# Side-chain swaps in a minibinder for a putative endonuclease

The binder covers a helical surface, rich in arginine and lysine, on a putative endonuclease from Pasteurellaceae. All structures and binding outcomes here come from computation, not measurement.

Target: MKYLTELGLPLIKPHFAQNIELGNTDLIAAKPWSVYLLHCSNQAFYCGISNQPEQRFKAHLAGKGAKFTRMHPPLEMRLVYQALSRAEASRLEAKIKRLSAAQKRSLWCKLAEYLSG

Starting binder: MIEKIKKALIYFKNNVSNEDLKKVAENMIKIIEEGEYSEKKLIELKNLQKQLDEIQAELVKLPEEEQDEAFKSYAIAMDLLELLMEVFEKKIAQ

Predicted starting complex, target first:
Amino acid sequence: MKYLTELGLPLIKPHFAQNIELGNTDLIAAKPWSVYLLHCSNQAFYCGISNQPEQRFKAHLAGKGAKFTRMHPPLEMRLVYQALSRAEASRLEAKIKRLSAAQKRSLWCKLAEYLSG
Amino acid sequence: MIEKIKKALIYFKNNVSNEDLKKVAENMIKIIEEGEYSEKKLIELKNLQKQLDEIQAELVKLPEEEQDEAFKSYAIAMDLLELLMEVFEKKIAQ
């Protein structure tokens, strides 16, 4: 968590705490926005937001995502934040997009595994 | 649905302080008023989405205390644009 502050990113509560406690079939209240990173085939990192990150990852894998990910298919997705309003997610996406490649890699290495292609 | 989107856009453009977001909303309204449901117009909407991406990159450079309101306005514009694109996609498919 301290690594987020070192990158100028806010600290927020663990993203999956409610899901783990309540289970996947329990009510996930609104489908809130998440900020994610993709590790792509050219070894770069792509930052995006979604309120349905699993569906968004499948779209990236199918070549129906951004131009960048059509040219450099994603290998893995990890979540940086979830349970956000669109405004909050958009602000954080913009901040993460300003990070250097080295900073994005440092952030990536500290994120939990989520989805692999 | 499209009339609800148009009403929301008119309210938004009359109340948003950011001139670039206002122009994006005005262009969405013009596209609605033209009444043409075509791939050409869908491409124009996608170009507006690119403009919103460029606006997003500028908003993060604002003083921190201004960012919350600016990103709320941005999120409204993007939500409305995405709804509008969905309507156009459905009508084109019909």

Helices 3 and 4 of this 94-residue binder lie against the target helix running from Arg86 to Arg98. Each mutant carries swaps in the binder and is compared with the baseline, the best design so far.

## A57M/K61L

What do two hydrophobic swaps in helix 3 do?

Prediction: The modelled interface improves. Ala57 has no steady contact and Lys61 only grazes target Arg98. Now Met57 rests on target Ala94 and Lys97, and Leu61 on Arg98. Both probably exploit the hydrocarbon stems of these basic side chains. This mutant becomes the baseline.

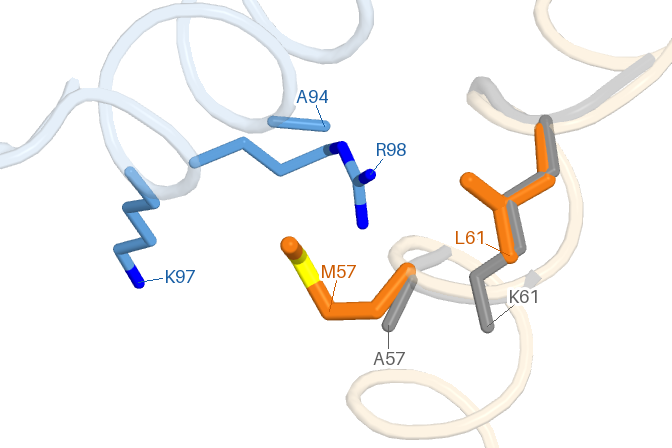
A57M/K61L beside target Ala94, Lys97 and Arg98, with old side chains gray, new ones orange and target residues blue. The close-ups each come from a single predicted structure, whose polar contacts are dashed; only those that persist from model to model count as bonds in the text.

## V60I/L61F/F71L/D79G

What follows from changing three nonpolar contacts and an acid?

Prediction: Binding is expected to weaken greatly, and no reliable pose emerges. In the baseline, Val60 and Leu61 cover the Arg98 end of the target helix, Phe71 lies across target Ala87, Ser90 and Arg91, and Asp79 pairs with target Arg86. Glycine removes that charge and may loosen helix 4, but any swap could be responsible.

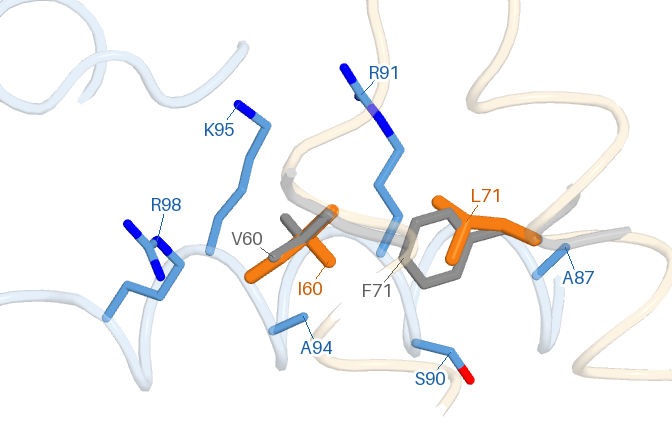
V60I and F71L overlaid on the baseline pose near target Ala87, Arg91, Ala94 and Arg98.

## Q56T/L83E

How do threonine in helix 3 and glutamate in helix 4 fare?

Prediction: Predicted affinity decreases sharply, with no dependable pose. Binder Gln56 hydrogen-bonds to target Glu93 and the backbone of Ser90, a reach threonine probably lacks. Leu83 has no steady target contact here, though a charge could still disturb its surroundings.

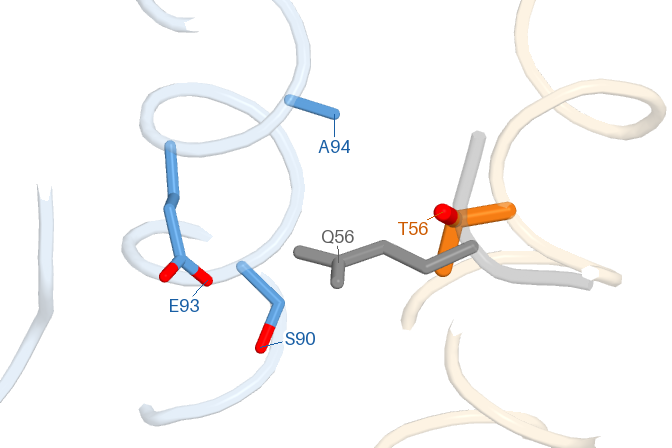
Q56T overlaid on the baseline pose near target Ser90, Glu93 and Ala94.

## L45M/I76Y

What happens at two positions without steady target contacts?

Prediction: The pair is predicted to strengthen binding. Met45 stays out of contact, but Tyr76 in helix 4 lies against target Glu21, on a strand, and hydrogen-bonds to its backbone. Binder Met1, Lys4 and Ala8 gain contacts with target Ile28, Asp26 and Leu22 respectively, while Val60 loses target Arg98. The wider footprint plausibly explains the gain, and this is the new baseline.

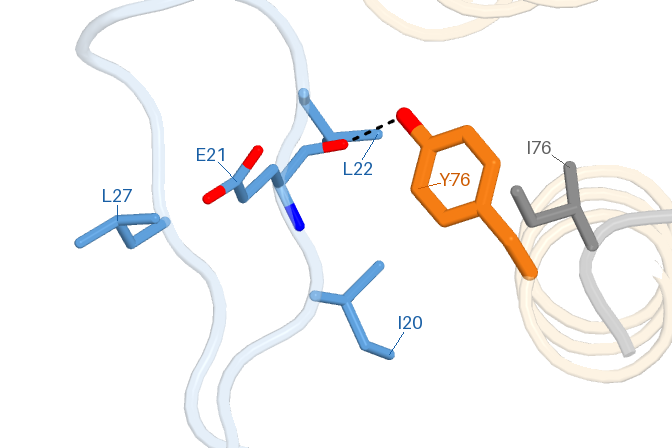
I76Y beside target Ile20, Glu21, Leu22 and Leu27.

## V60F/Q67R

What is the effect of a ring at 60 and a positive charge at 67?

Prediction: The complex is predicted to be strongly destabilized, leaving its pose uncertain. Phenylalanine may crowd target Ala94 and Lys95, where Val60 fits. Arginine replaces Gln67, a hydrogen-bond partner of target Arg91, with a potentially repelling charge.

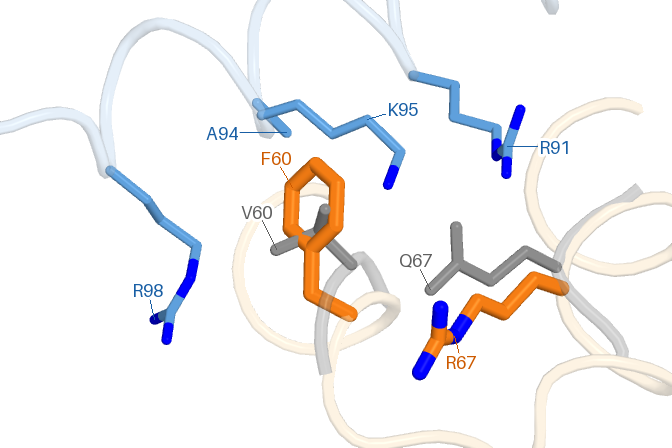
V60F/Q67R overlaid on the baseline pose near target Arg91, Ala94 and Lys95.

## Q56M/E64D/F71D/A75R

How does the interface respond to four swaps along the target helix?

Prediction: It deteriorates badly in the model, and no pose is convincing. Methionine cannot reproduce Gln56's hydrogen bonds, and aspartate shortens Glu64's reach to target Arg91 and Lys95. The Phe71 ring disappears, while arginine replaces small Ala75 beside target Arg86. These effects cannot be separated.

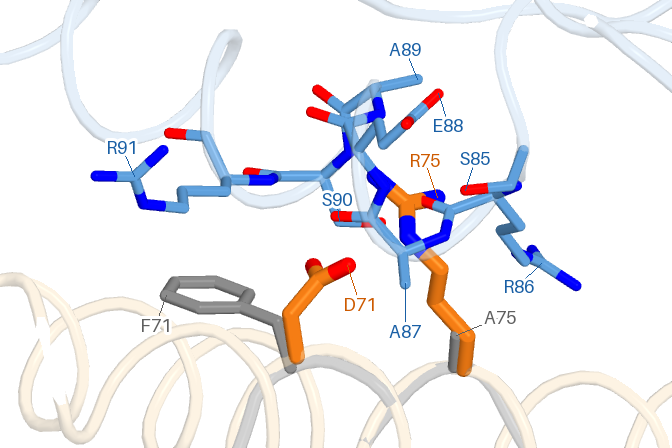
A75R and F71D overlaid on the baseline pose near target Arg86, Ala87, Ser90 and Arg91.

## K4R/F71H/A75L/L83S

What comes of one swap in helix 1 and three in helix 4?

Prediction: They are expected to hurt severely, and the binder cannot be placed reliably. Histidine is more polar than Phe71, leucine may overfill Ala75's space against target Arg86 and Ala87, and serine would give up Leu83's baseline contact with target Ile28. Arginine keeps Lys4's charge near target Asp26.

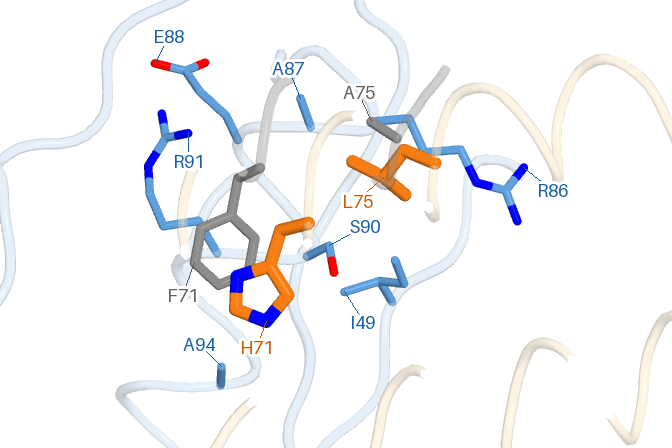
F71H and A75L beside target Arg86, Ala87, Ser90 and Arg91.

## I43V/Q56K

What do valine and lysine do in helix 3?

Prediction: Predicted affinity decreases. Position 43 makes no steady target contact either way. Lys56 forms a salt bridge with target Glu93, but loses glutamine's backbone hydrogen bond to Ser90 and approaches the like-charged Lys97. Several contacts around the target strands also go. The trade appears unfavorable.

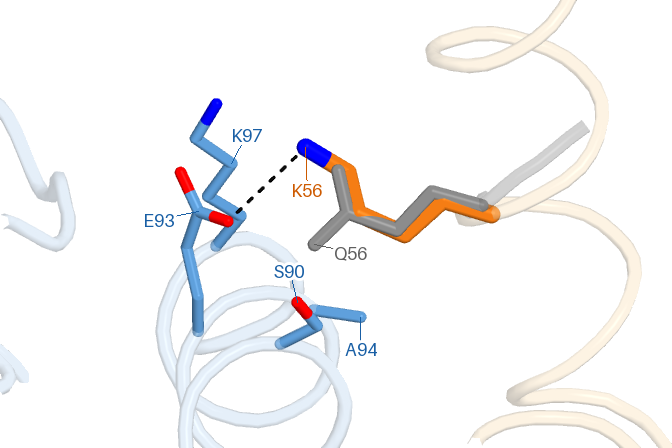
Q56K beside target Ser90, Glu93, Ala94 and Lys97.

## M57Q/Q67E

How do an amide at 57 and an acid at 67 affect binding?

Prediction: The modelled interface deteriorates greatly and the pose shifts. Glu67 turns a hydrogen bond to target Arg91 into salt bridges with Arg91 and Lys95. However, Gln57 loses methionine's packing on target Ala94 and Lys97, and binder Met1, Ala8 and Gln56 lose contacts too. Added charge pairing apparently cannot compensate.

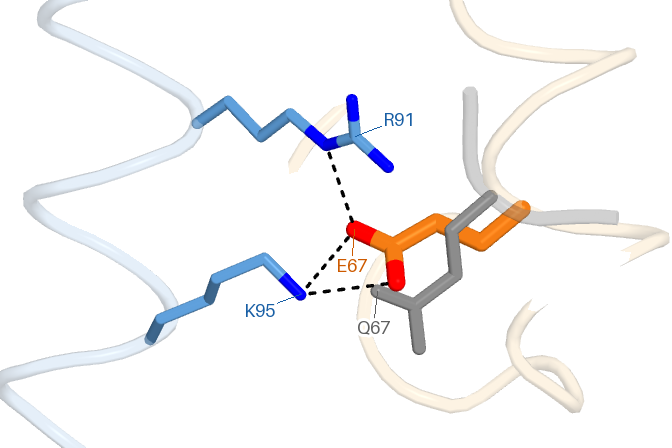
Q67E beside target Arg91 and Lys95.

## Q67E/F71T/Y76K/D79W

What results from four swaps in helix 4?

Prediction: Binding is predicted to weaken drastically, with no trustworthy pose. Glu67 could pair with target Arg91, but the rings of Phe71 and Tyr76 are gone. Tryptophan also cannot replace Asp79's salt bridge to target Arg86.

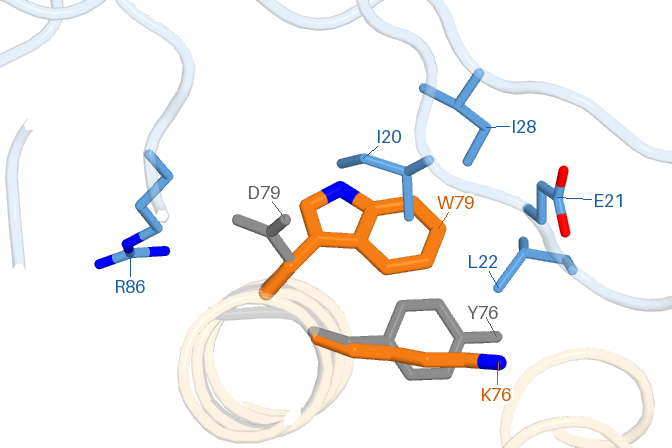
D79W and Y76K overlaid on the baseline pose near target Ile20, Glu21 and Arg86.

## F71E/A75Q

How do polar side chains fare in the middle of helix 4?

Prediction: Expected affinity falls steeply, and the pose is unresolved. Binder Phe71 and Ala75 both sit against target Ala87. Despite the arginines nearby, this patch seems to prefer close nonpolar packing, since burying polar groups costs them their contact with water.

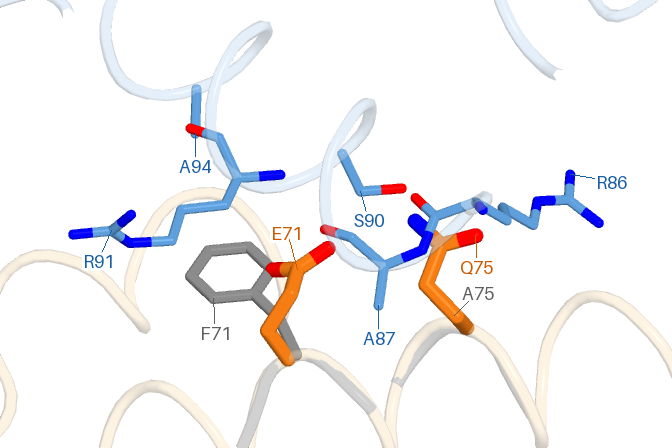
F71E/A75Q overlaid on the baseline pose near target Arg86, Ala87 and Arg91.

## Q67R/E82Y

What happens when helix 4 becomes more positive?

Prediction: The swaps are predicted to destabilize the complex greatly, and no clear pose remains. Arg67 would face target Arg91, while tyrosine removes Glu82's salt bridge to target Arg86. Both plausibly clash with the needs of a basic surface.

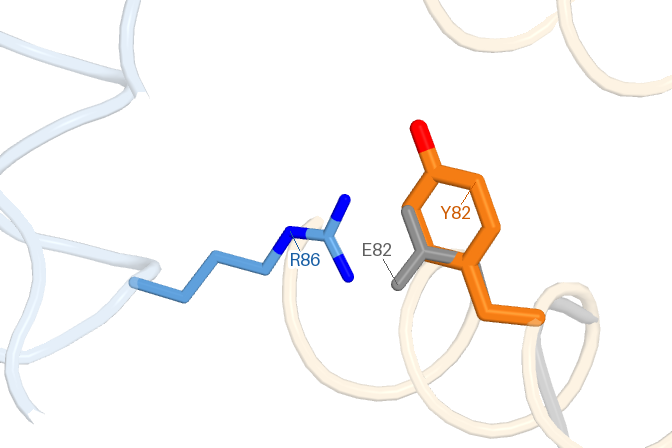
E82Y overlaid on the baseline pose near target Arg86.

## K72Y/Y76L

What does moving tyrosine one helical turn do?

Prediction: It is expected to hurt considerably, and the binder shifts. Lys72 only brushes target Ala87, whereas Tyr72 reaches target Phe16. But Leu76 merely grazes target Ile20, losing tyrosine's hold on Glu21, and binder Met1, Lys4 and Asp79 lose contacts. Tyr76 may therefore anchor this edge.

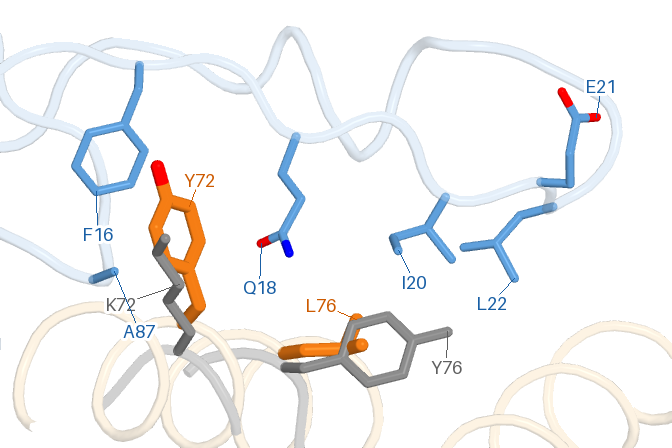
Y76L/K72Y beside target Phe16, Ile20, Glu21 and Ala87.

## Q67L/D79P

How do leucine and proline behave in helix 4?

Prediction: Predicted affinity drops heavily, without a credible pose. Leucine cannot make Gln67's hydrogen bond to target Arg91. Proline removes Asp79's pairing with target Arg86 and may kink the helix.

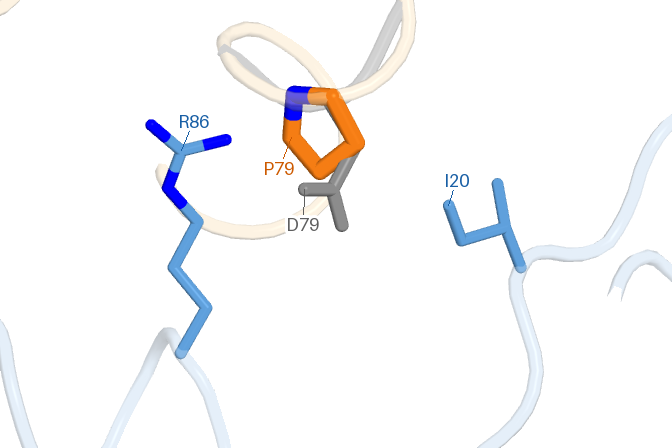
D79P overlaid on the baseline pose near target Ile20 and Arg86.

## K4R/Y11N/S17K/E82D

What follows from two charge-preserving swaps and two outside the interface?

Prediction: Together they are expected to help. Arg4 still rests on target Leu22 and turns lysine's packing on Asp26 into a salt bridge. Asp82 keeps glutamate's pairing with target Arg86, while positions 11 and 17 remain without steady contacts. Binder Val60, Gln67 and Phe71 gain contacts with target Arg98, Lys95 and Ala94 respectively. Arg4 may contribute, but no swap is isolated. This becomes the baseline.

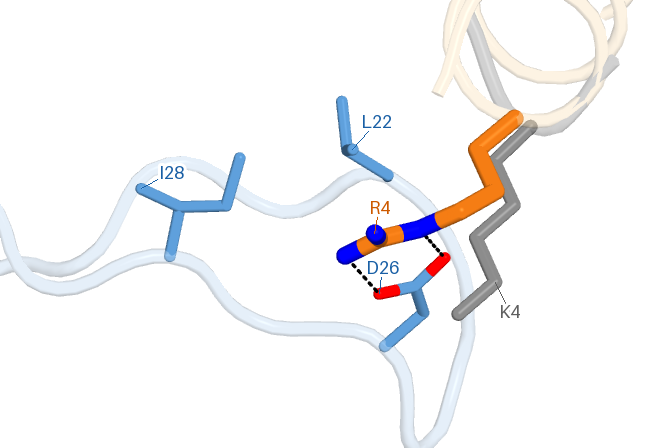
K4R beside target Leu22, Asp26 and Ile28.

## D79Q/D82V

What is the effect of neutral residues at 79 and 82?

Prediction: The modelled interface deteriorates severely, with no settled pose. Both aspartates pair with target Arg86, and neither replacement can form a salt bridge. That arginine probably needs a negative partner.

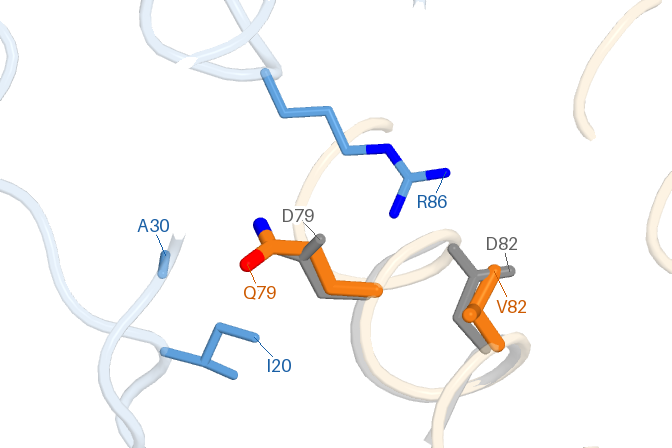
D79Q/D82V overlaid on the baseline pose near target Ile20 and Arg86.

## What the target wants

The best design carries A57M/K61L, L45M/I76Y and K4R/Y11N/S17K/E82D. Its interface is modelled with confidence, and its predicted binding is far better than the starting binder's.

Final binder: MIERIKKALINFKNNVKNEDLKKVAENMIKIIEEGEYSEKKLIEMKNLQKQLDEIQMELVLLPEEEQDEAFKSYAYAMDLLDLLMEVFEKKIAQ

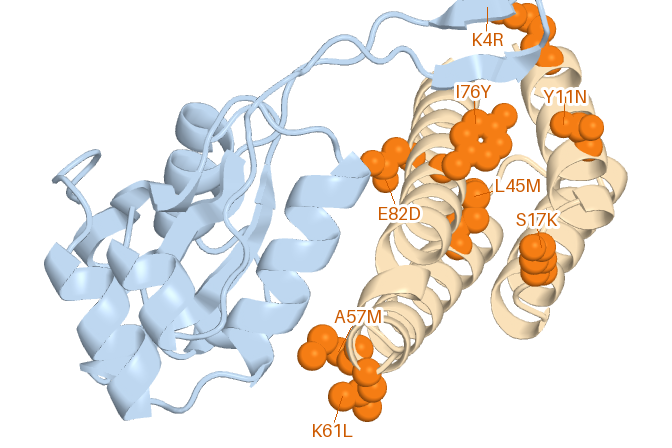
The final complex, with the target pale blue, the binder pale orange and side chains that differ from the start as orange spheres.

Along the target helix, the predictions favor nonpolar binder residues: Met57, Val60 and Leu61 around target Ala94 to Arg98, and aromatic Phe71 with small Ala75 over target Ala87. They favor acids at binder positions 79 and 82 for target Arg86, and Glu64 for target Arg91 and Lys95, with glutamines at 56 and 67 supplying hydrogen bonds. Around the target strands, they favor binder Tyr76 on Glu21, Leu83 on Ile20 and Ile28, and Arg4 facing Asp26.

Since swaps come in groups, these preferences are inferences. The predictions argue against positive charge at binder positions 56 and 67, extra bulk at 60 and 75, losing the side chains of Phe71 or Tyr76, and removing the acids that face target Arg86.